Interface mutations in a minibinder against a Megamimivirinae GTP-binding protein

The site on this GTP-binding protein from Megamimivirinae posed a mixed chemical problem. Aromatic side chains lay among acidic, basic and amide groups, so a binder had to cover nonpolar surface while accommodating the charges and hydrogen-bonding groups around it.

Target sequence: MSHNIASTIRNYYPKLFVKETIQNDFKLPPEKYDGHIEYKRTLINCDNIKIEQYATQMKWRIFQRKKLRATYFIGVDDDGSIYGLDNNELFESFKCFIEIANKINASIIGVNVIQINNKIIIKTGVMKKKMENEYIDFEDNNNY

Starting 64-residue minibinder: MTPKQRKQIDKQAFRLKYAVKKYLQTVKDYVNGKDVSLQEVEEYGQLVIDSAKLLLRFVKEAAQ

Structure prediction before any mutation:
């Protein structure tokens, strides 16, 4: 018997999986230049150069807000059109997403899988923890 | 240069400008004793550096 399309994420990443929904009227606006929301058509064939590029983009999106959180839609073109992911693209894209997040020490907050007609997209989030000073040398405290 | 390359460059240039503004404000907050750690200053500074390198790479790719 066939499993639903979200079963790969649920089976391999159960602690991250939040829900799967079916929303045939789901629509997205074009991606904004600023803000915390990023669209990716796919995240496949990610070599180290692409991982570094995407890591810079992810960090930039995270730093848009004091919450240090960014929202990603994977399977969506930057004009808001639903590209959709097949099973291989879904698995490989989320695997690459994890690599990108690890590159900048960001945590993945959860994964929502959205089916739109015969297409699947991922809505997911990343955050960074606020960093603290580990050391303060009062004798070397400079006023810059 | 293709329209896609042009859009990519324009978008990254916007992101670099924004990162610089954020970095300079973070530095100002740090020196004024606000709730900003030195590690935060370093992170925003590195983001500026990385964003500029990425913009340069996109420009070089478009020149090919």
């Amino acid at each position: 018997m066939s499993h639903n399309i979200a079963s790969t994420i649920r089976n391999y990443y159960p602690k991250l999986f939040v829900k799967e929904t079916i929303q045939n009227d789901f629509k997205l606006p074009p991606e904004k230049y600023d803000g915390h929301i990023e669209y990716k058509r796919t995240l496949i064939n990610c070599d180290n150069i692409k991982i570094e590029q995407y890591a810079t983009q992810m960090k930039w999106r995270i730093f848009q807000r004091k919450k240090l959180r960014a929202t990603y839609f994977i399977g969506v073109d930057d004009d808001g059109s639903i590209y959709g992911l097949d099973n291989n693209e879904l698995f490989e894209s989320f695997k690459c997403f994890i690599e990108i997040a690890n590159k900048i020490n960001a945590s993945i907050i959860g994964v929502n899988v959205i089916q739109i007609n015969n297409k699947i997209i991922i809505k997911t989030g990343v955050m960074k923890k606020k960093m603290e000073n580990e050391y303060i040398d009062f004798e070397d405290n400079n006023n810059y | 240069m293709t329209p896609k390359q042009r859009k990519q460059i324009d978008k990254q240039a916007f992101r670099l400008k924004y990162a610089v503004k954020k970095y300079l404000q973070t530095v100002k907050d740090y020196v004024n004793g606000k709730d900003v750690s030195l590690q935060e200053v370093e992170e925003y500074g590195q983001l500026v550096i990385d964003s500029a390198k990425l913009l340069l790479r996109f420009v070089k790719e478009a020149a090919q």

All structures and binding effects described here were computed and would need to be checked by experiment.

In the starting design, the binder's first helix ran past target residues Tyr33, Asp34, Trp60 and Gln64, and formed salt bridges with the target's Glu31, Glu38 and Asp78. Its second helix lay along target Gln53, Thr56, Lys59, Trp60 and Phe63. Each variant carried one binder mutation and was compared with the current lead, initially the starting design.

1. Tyr18Lys, in the first helix, was predicted to improve binding greatly. The tyrosine had rested against target Trp60 and Gln64. Lysine still touched Trp60, but also formed a salt bridge with target Asp34 and a hydrogen bond with Gln64, while binder Arg57 gained contacts with target Ile49. A hydrocarbon stem ending in a positive charge probably suited this junction of aromatic and acidic surface. The variant became the current lead.

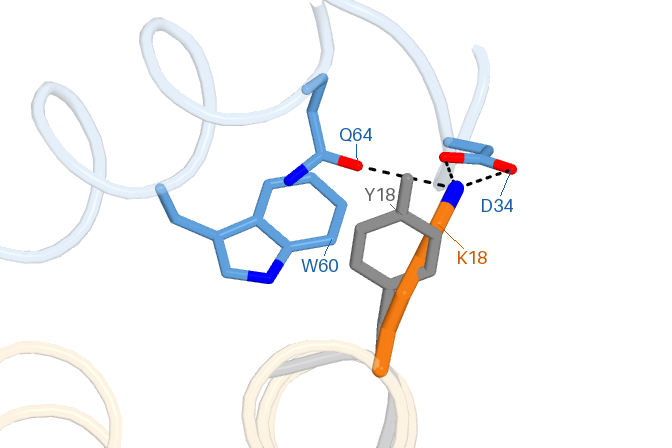
Tyr18Lys is shown with the old side chain in gray, the new one in orange, and target Asp34, Trp60 and Gln64 in blue. The close-ups each come from a single predicted structure, whose polar contacts are dashed; only those that persist from model to model count as bonds in the text.

2. Leu47Tyr, in the second helix, was predicted to impair binding severely. Tyrosine kept leucine's contacts with target Lys59, Trp60 and Phe63 and added Thr56, but the first helix lost its salt bridges to target Asp78 and Glu38. The larger ring may have shifted how the binder sat. Leucine was retained.

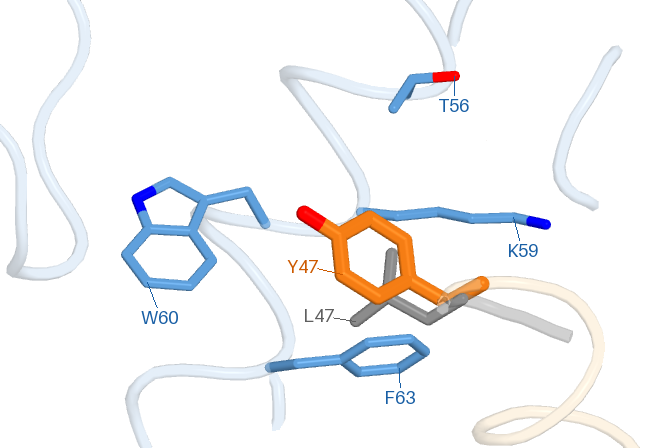
Leu47Tyr is shown with target Thr56, Lys59, Trp60 and Phe63.

3. For Lys22Gln, in the first helix, the prediction was improved binding. Lysine had simply leaned on target Gln64, whereas glutamine hydrogen-bonded to that residue and to the backbone of target Phe63. An amide, able to both donate and accept hydrogen bonds, plausibly matched this polar spot better. The mutation joined Tyr18Lys in the current lead.

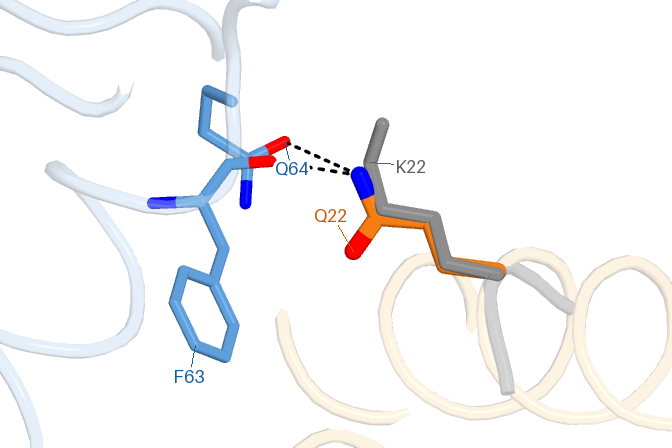
Lys22Gln is shown beside target Phe63 and Gln64.

4. Glu43Asp, in the second helix, left predicted binding about the same. The shorter acid stayed against target Phe63 but lost a salt bridge to target Lys128 and a backbone hydrogen bond to target Lys59, suggesting that those links contributed little overall. The current lead was unchanged.

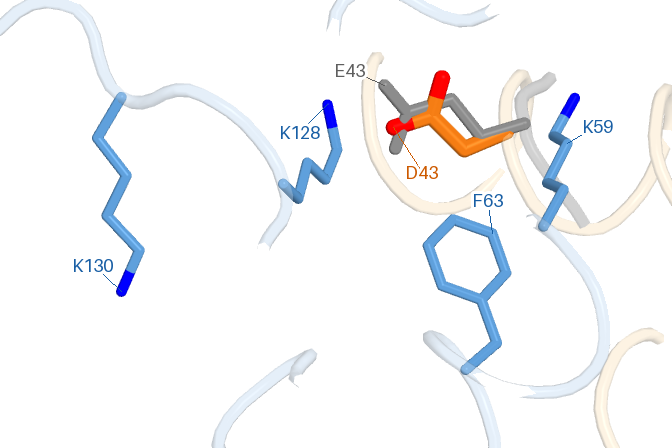
Glu43Asp appears with target Lys59, Phe63, Lys128 and Lys130.

5. Lys18Met was predicted to impair binding. Methionine preserved contact with target Trp60 but gave up the salt bridge to target Asp34, and binder positions 18 and 22 both lost their hydrogen bonds to target Gln64. A flexible nonpolar chain apparently could not replace the charged tip, so lysine stayed.

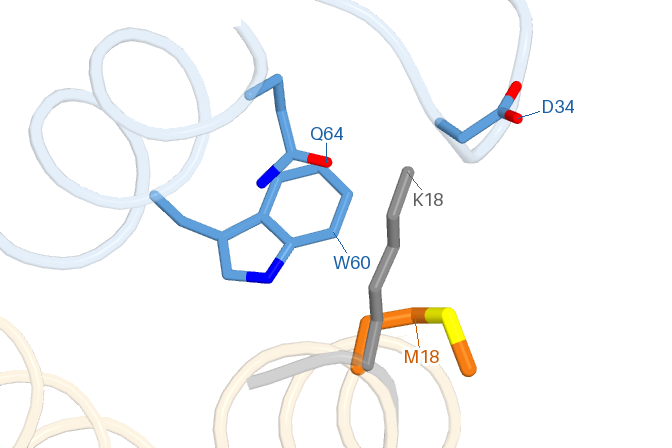
Lys18Met is shown with target Asp34, Trp60 and Gln64.

6. With Leu54Arg, in the second helix, predicted binding was impaired. Arginine covered target Gln53 and Thr56 as leucine had, and added hydrogen bonds to Gln53. Elsewhere, a salt bridge formed with target Lys130, but those to target Glu31 and Glu38 disappeared. These losses, or the cost of partly burying a charge, may have outweighed the new bonds. The variant was set aside.

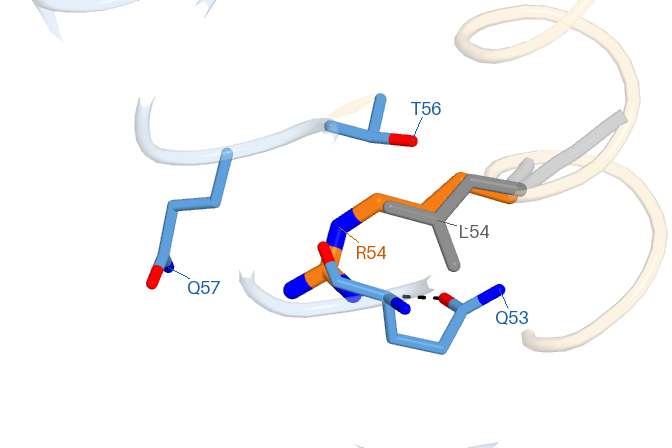
Leu54Arg appears beside target Gln53, Thr56 and Gln57.

7. Gln8His, in the first helix, made no appreciable difference to predicted binding. Glutamine had only grazed target Gln53, and histidine found no lasting partner, consistent with a position at the margin of the interface. Glutamine was kept.

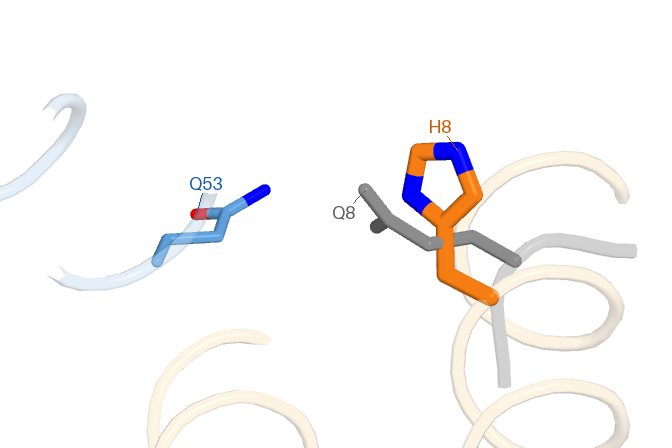
Gln8His is shown with target Gln53.

8. Ser51Met, in the second helix, was predicted to leave binding essentially unchanged. Methionine settled against target Thr56 and Trp60, which serine had scarcely reached. However, binder Phe14 lost contact with Trp60 and binder Lys18 lost its hydrogen bond to target Gln64, so gains and losses may have cancelled. The mutation was not carried forward.

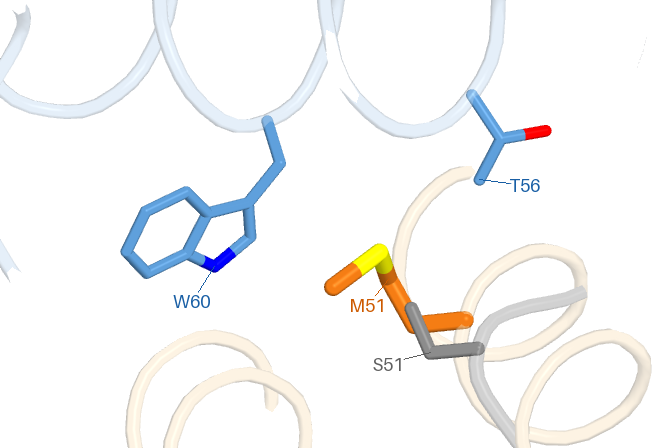
Ser51Met appears with target Thr56 and Trp60.

9. Glu43Tyr impaired binding in the prediction. Tyrosine spread across target Lys59, Phe63, Lys128 and Met131, giving up glutamate's polar links to Lys59 and Lys128. Aspartate had lost the same links without penalty, so the bulky ring was the likelier cause. Glutamate remained in the current lead.

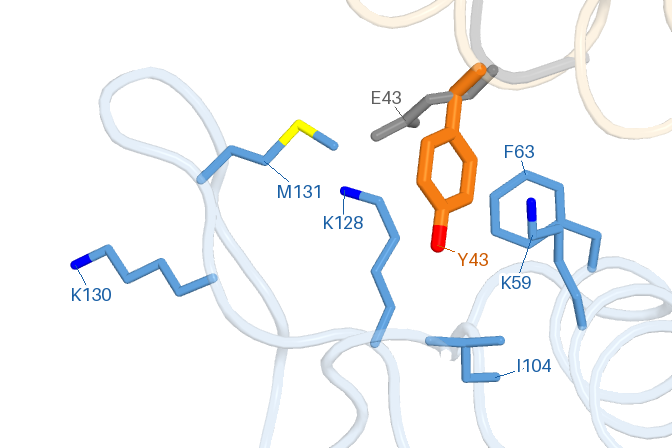
Glu43Tyr is shown among target Lys59, Phe63, Lys128 and Met131.

10. Arg15Gln, in the first helix, was predicted to improve binding. Arginine had paired with target Glu38 but also sat near the positive charge of target Arg61. Glutamine kept the contacts with target Trp60 and hydrogen-bonded to the backbone of target Tyr33. Binder Lys11 took over the Glu38 salt bridge and binder Asp10 met Tyr33, although binder Gln22 lost its bond to target Phe63. Relief of repulsion, with Glu38 still paired, was a plausible explanation. This variant became the current lead.

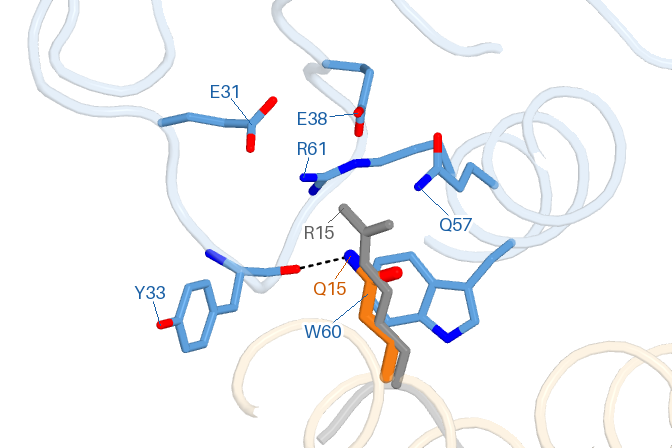
Arg15Gln is shown with target Tyr33, Glu38, Trp60 and Arg61.

11. For Phe14Arg, in the first helix, a large impairment of binding was predicted. Phenylalanine had covered target Tyr33 and Asp34, whereas arginine engaged only Tyr33, through packing and a backbone hydrogen bond. Binder Lys7 lost its salt bridge to target Asp78, and binder Asp10 and Lys18 lost packing against Tyr33 and Asp34, respectively. The flat, nonpolar ring probably helped seat the helix on this loop, and it was retained.

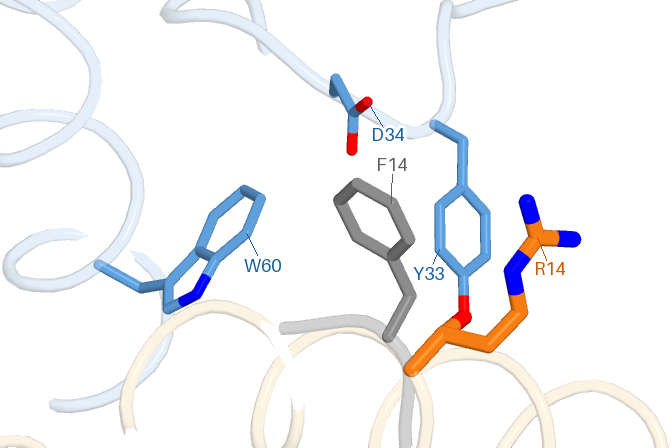
Phe14Arg appears beside target Tyr33, Asp34 and Trp60.

12. Leu47Asp was predicted to impair binding. Of leucine's target partners Lys59, Trp60 and Phe63, aspartate reached only Phe63, and binder Glu43 lost its salt bridge to target Lys128. A short, charged side chain seemed a poor cover for this largely nonpolar patch. The current lead stood.

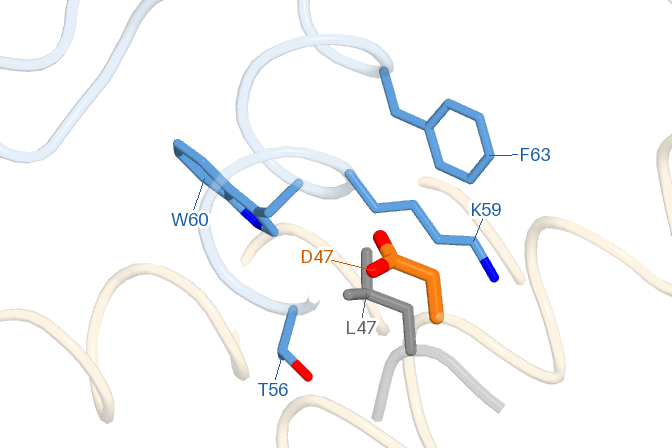
Leu47Asp is shown with target Thr56, Lys59, Trp60 and Phe63.

13. Leu47Glu strongly impaired predicted binding and was not adopted. Glutamate touched target Lys59 and Trp60 but not Phe63, and the salt bridge from binder Glu43 to target Lys128 was again absent. Stripping water from a carboxylate was probably costly here, although the contacts did not explain why glutamate fared worse than aspartate.

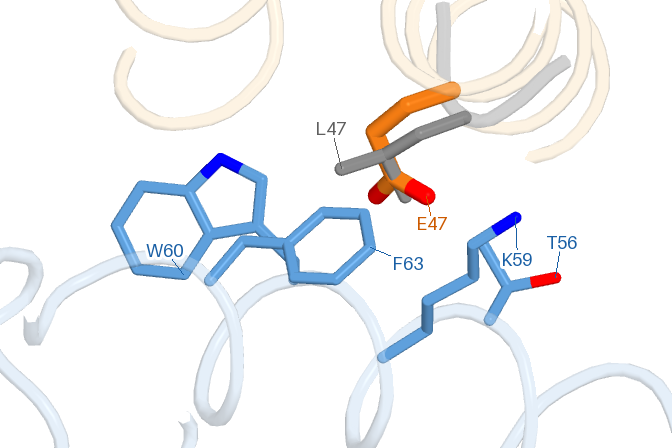
Leu47Glu appears with target Thr56, Lys59, Trp60 and Phe63.

14. With Glu43Lys, predicted binding remained about level. Lysine kept the contact with target Phe63 and lost the salt bridge to target Lys128, while binder Asp50 paired with target Lys59. That new pair may have compensated, but the result again suggested that the Lys128 bridge was dispensable. The mutation was not kept.

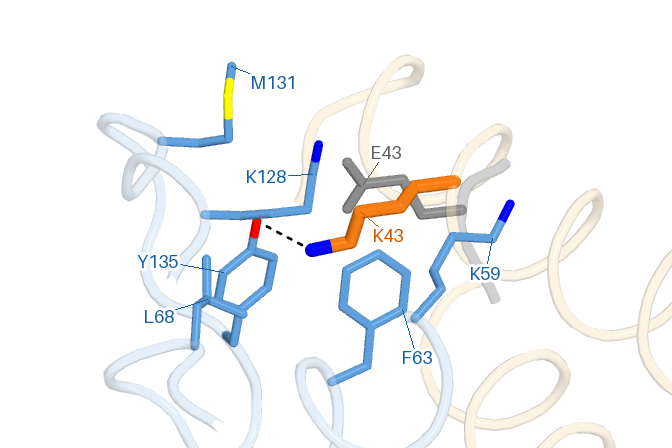
Glu43Lys is shown among target Lys59, Phe63, Lys128 and Met131.

15. Asp50His, in the second helix, was predicted to have little effect on binding. Histidine made fuller contact with target Thr56 than aspartate had, and binder Glu43 switched its salt bridge from target Lys128 to Lys59. The rearrangement apparently brought no net benefit, and aspartate stayed.

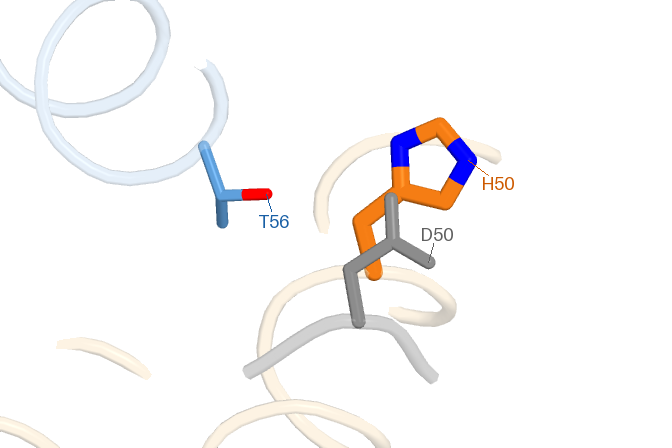
Asp50His appears beside target Thr56.

16. Lys18Arg left predicted binding much as it was. Arginine preserved the packing against target Asp34 and Trp60 and the salt bridge to Asp34, but lost contact with target Gln64. Taken with the tyrosine and methionine results, this pointed to positive charge near Asp34 as the useful feature. Lysine was retained.

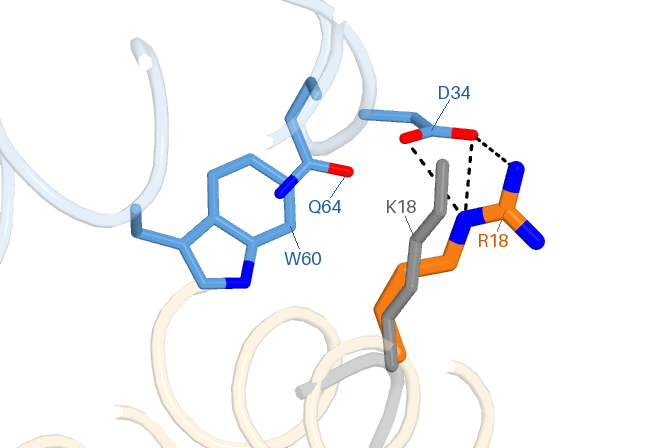
Lys18Arg is shown with target Asp34, Trp60 and Gln64.

The best design overall was variant 10, which combined Tyr18Lys, Lys22Gln and Arg15Gln. It was predicted to bind far better than the starting design, and its interface was modelled with confidence.

Final sequence: MTPKQRKQIDKQAFQLKKAVKQYLQTVKDYVNGKDVSLQEVEEYGQLVIDSAKLLLRFVKEAAQ

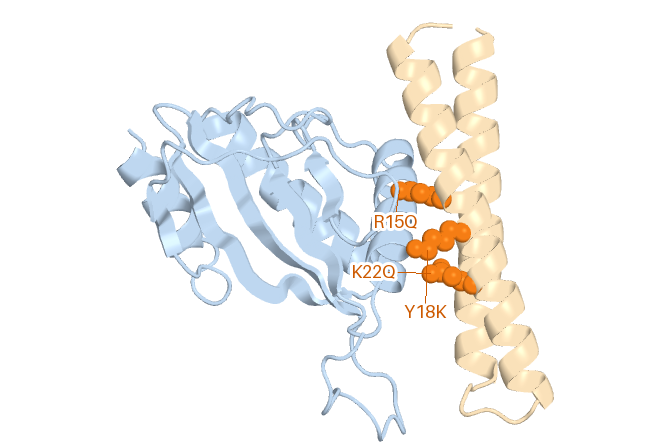
The final complex is shown with the target in pale blue, the binder in pale orange, and the side chains from Arg15Gln, Tyr18Lys and Lys22Gln as orange spheres.

On the binder's first helix, the predictions favored a long, positive side chain at position 18, reaching target Asp34 while lying against Trp60. They preferred glutamine to the original basic residues at position 15, near target Arg61, and position 22, beside target Gln64. Two nonpolar binder residues appeared to anchor the interface: Phe14 on the target's Tyr33 loop, and Leu47 against target Lys59, Trp60 and Phe63. Binder Lys7 and Lys11 supplied further salt bridges but were never varied.

The predictions disfavored arginine at binder positions 14 and 54, acids or tyrosine at 47, tyrosine at 43, and uncharged tyrosine or methionine at 18. Position 43 tolerated either charge, and positions 8, 50 and 51 accepted the one substitution tried at each. Overall, they favored matching each side chain to the local charge and polarity over simply adding contacts.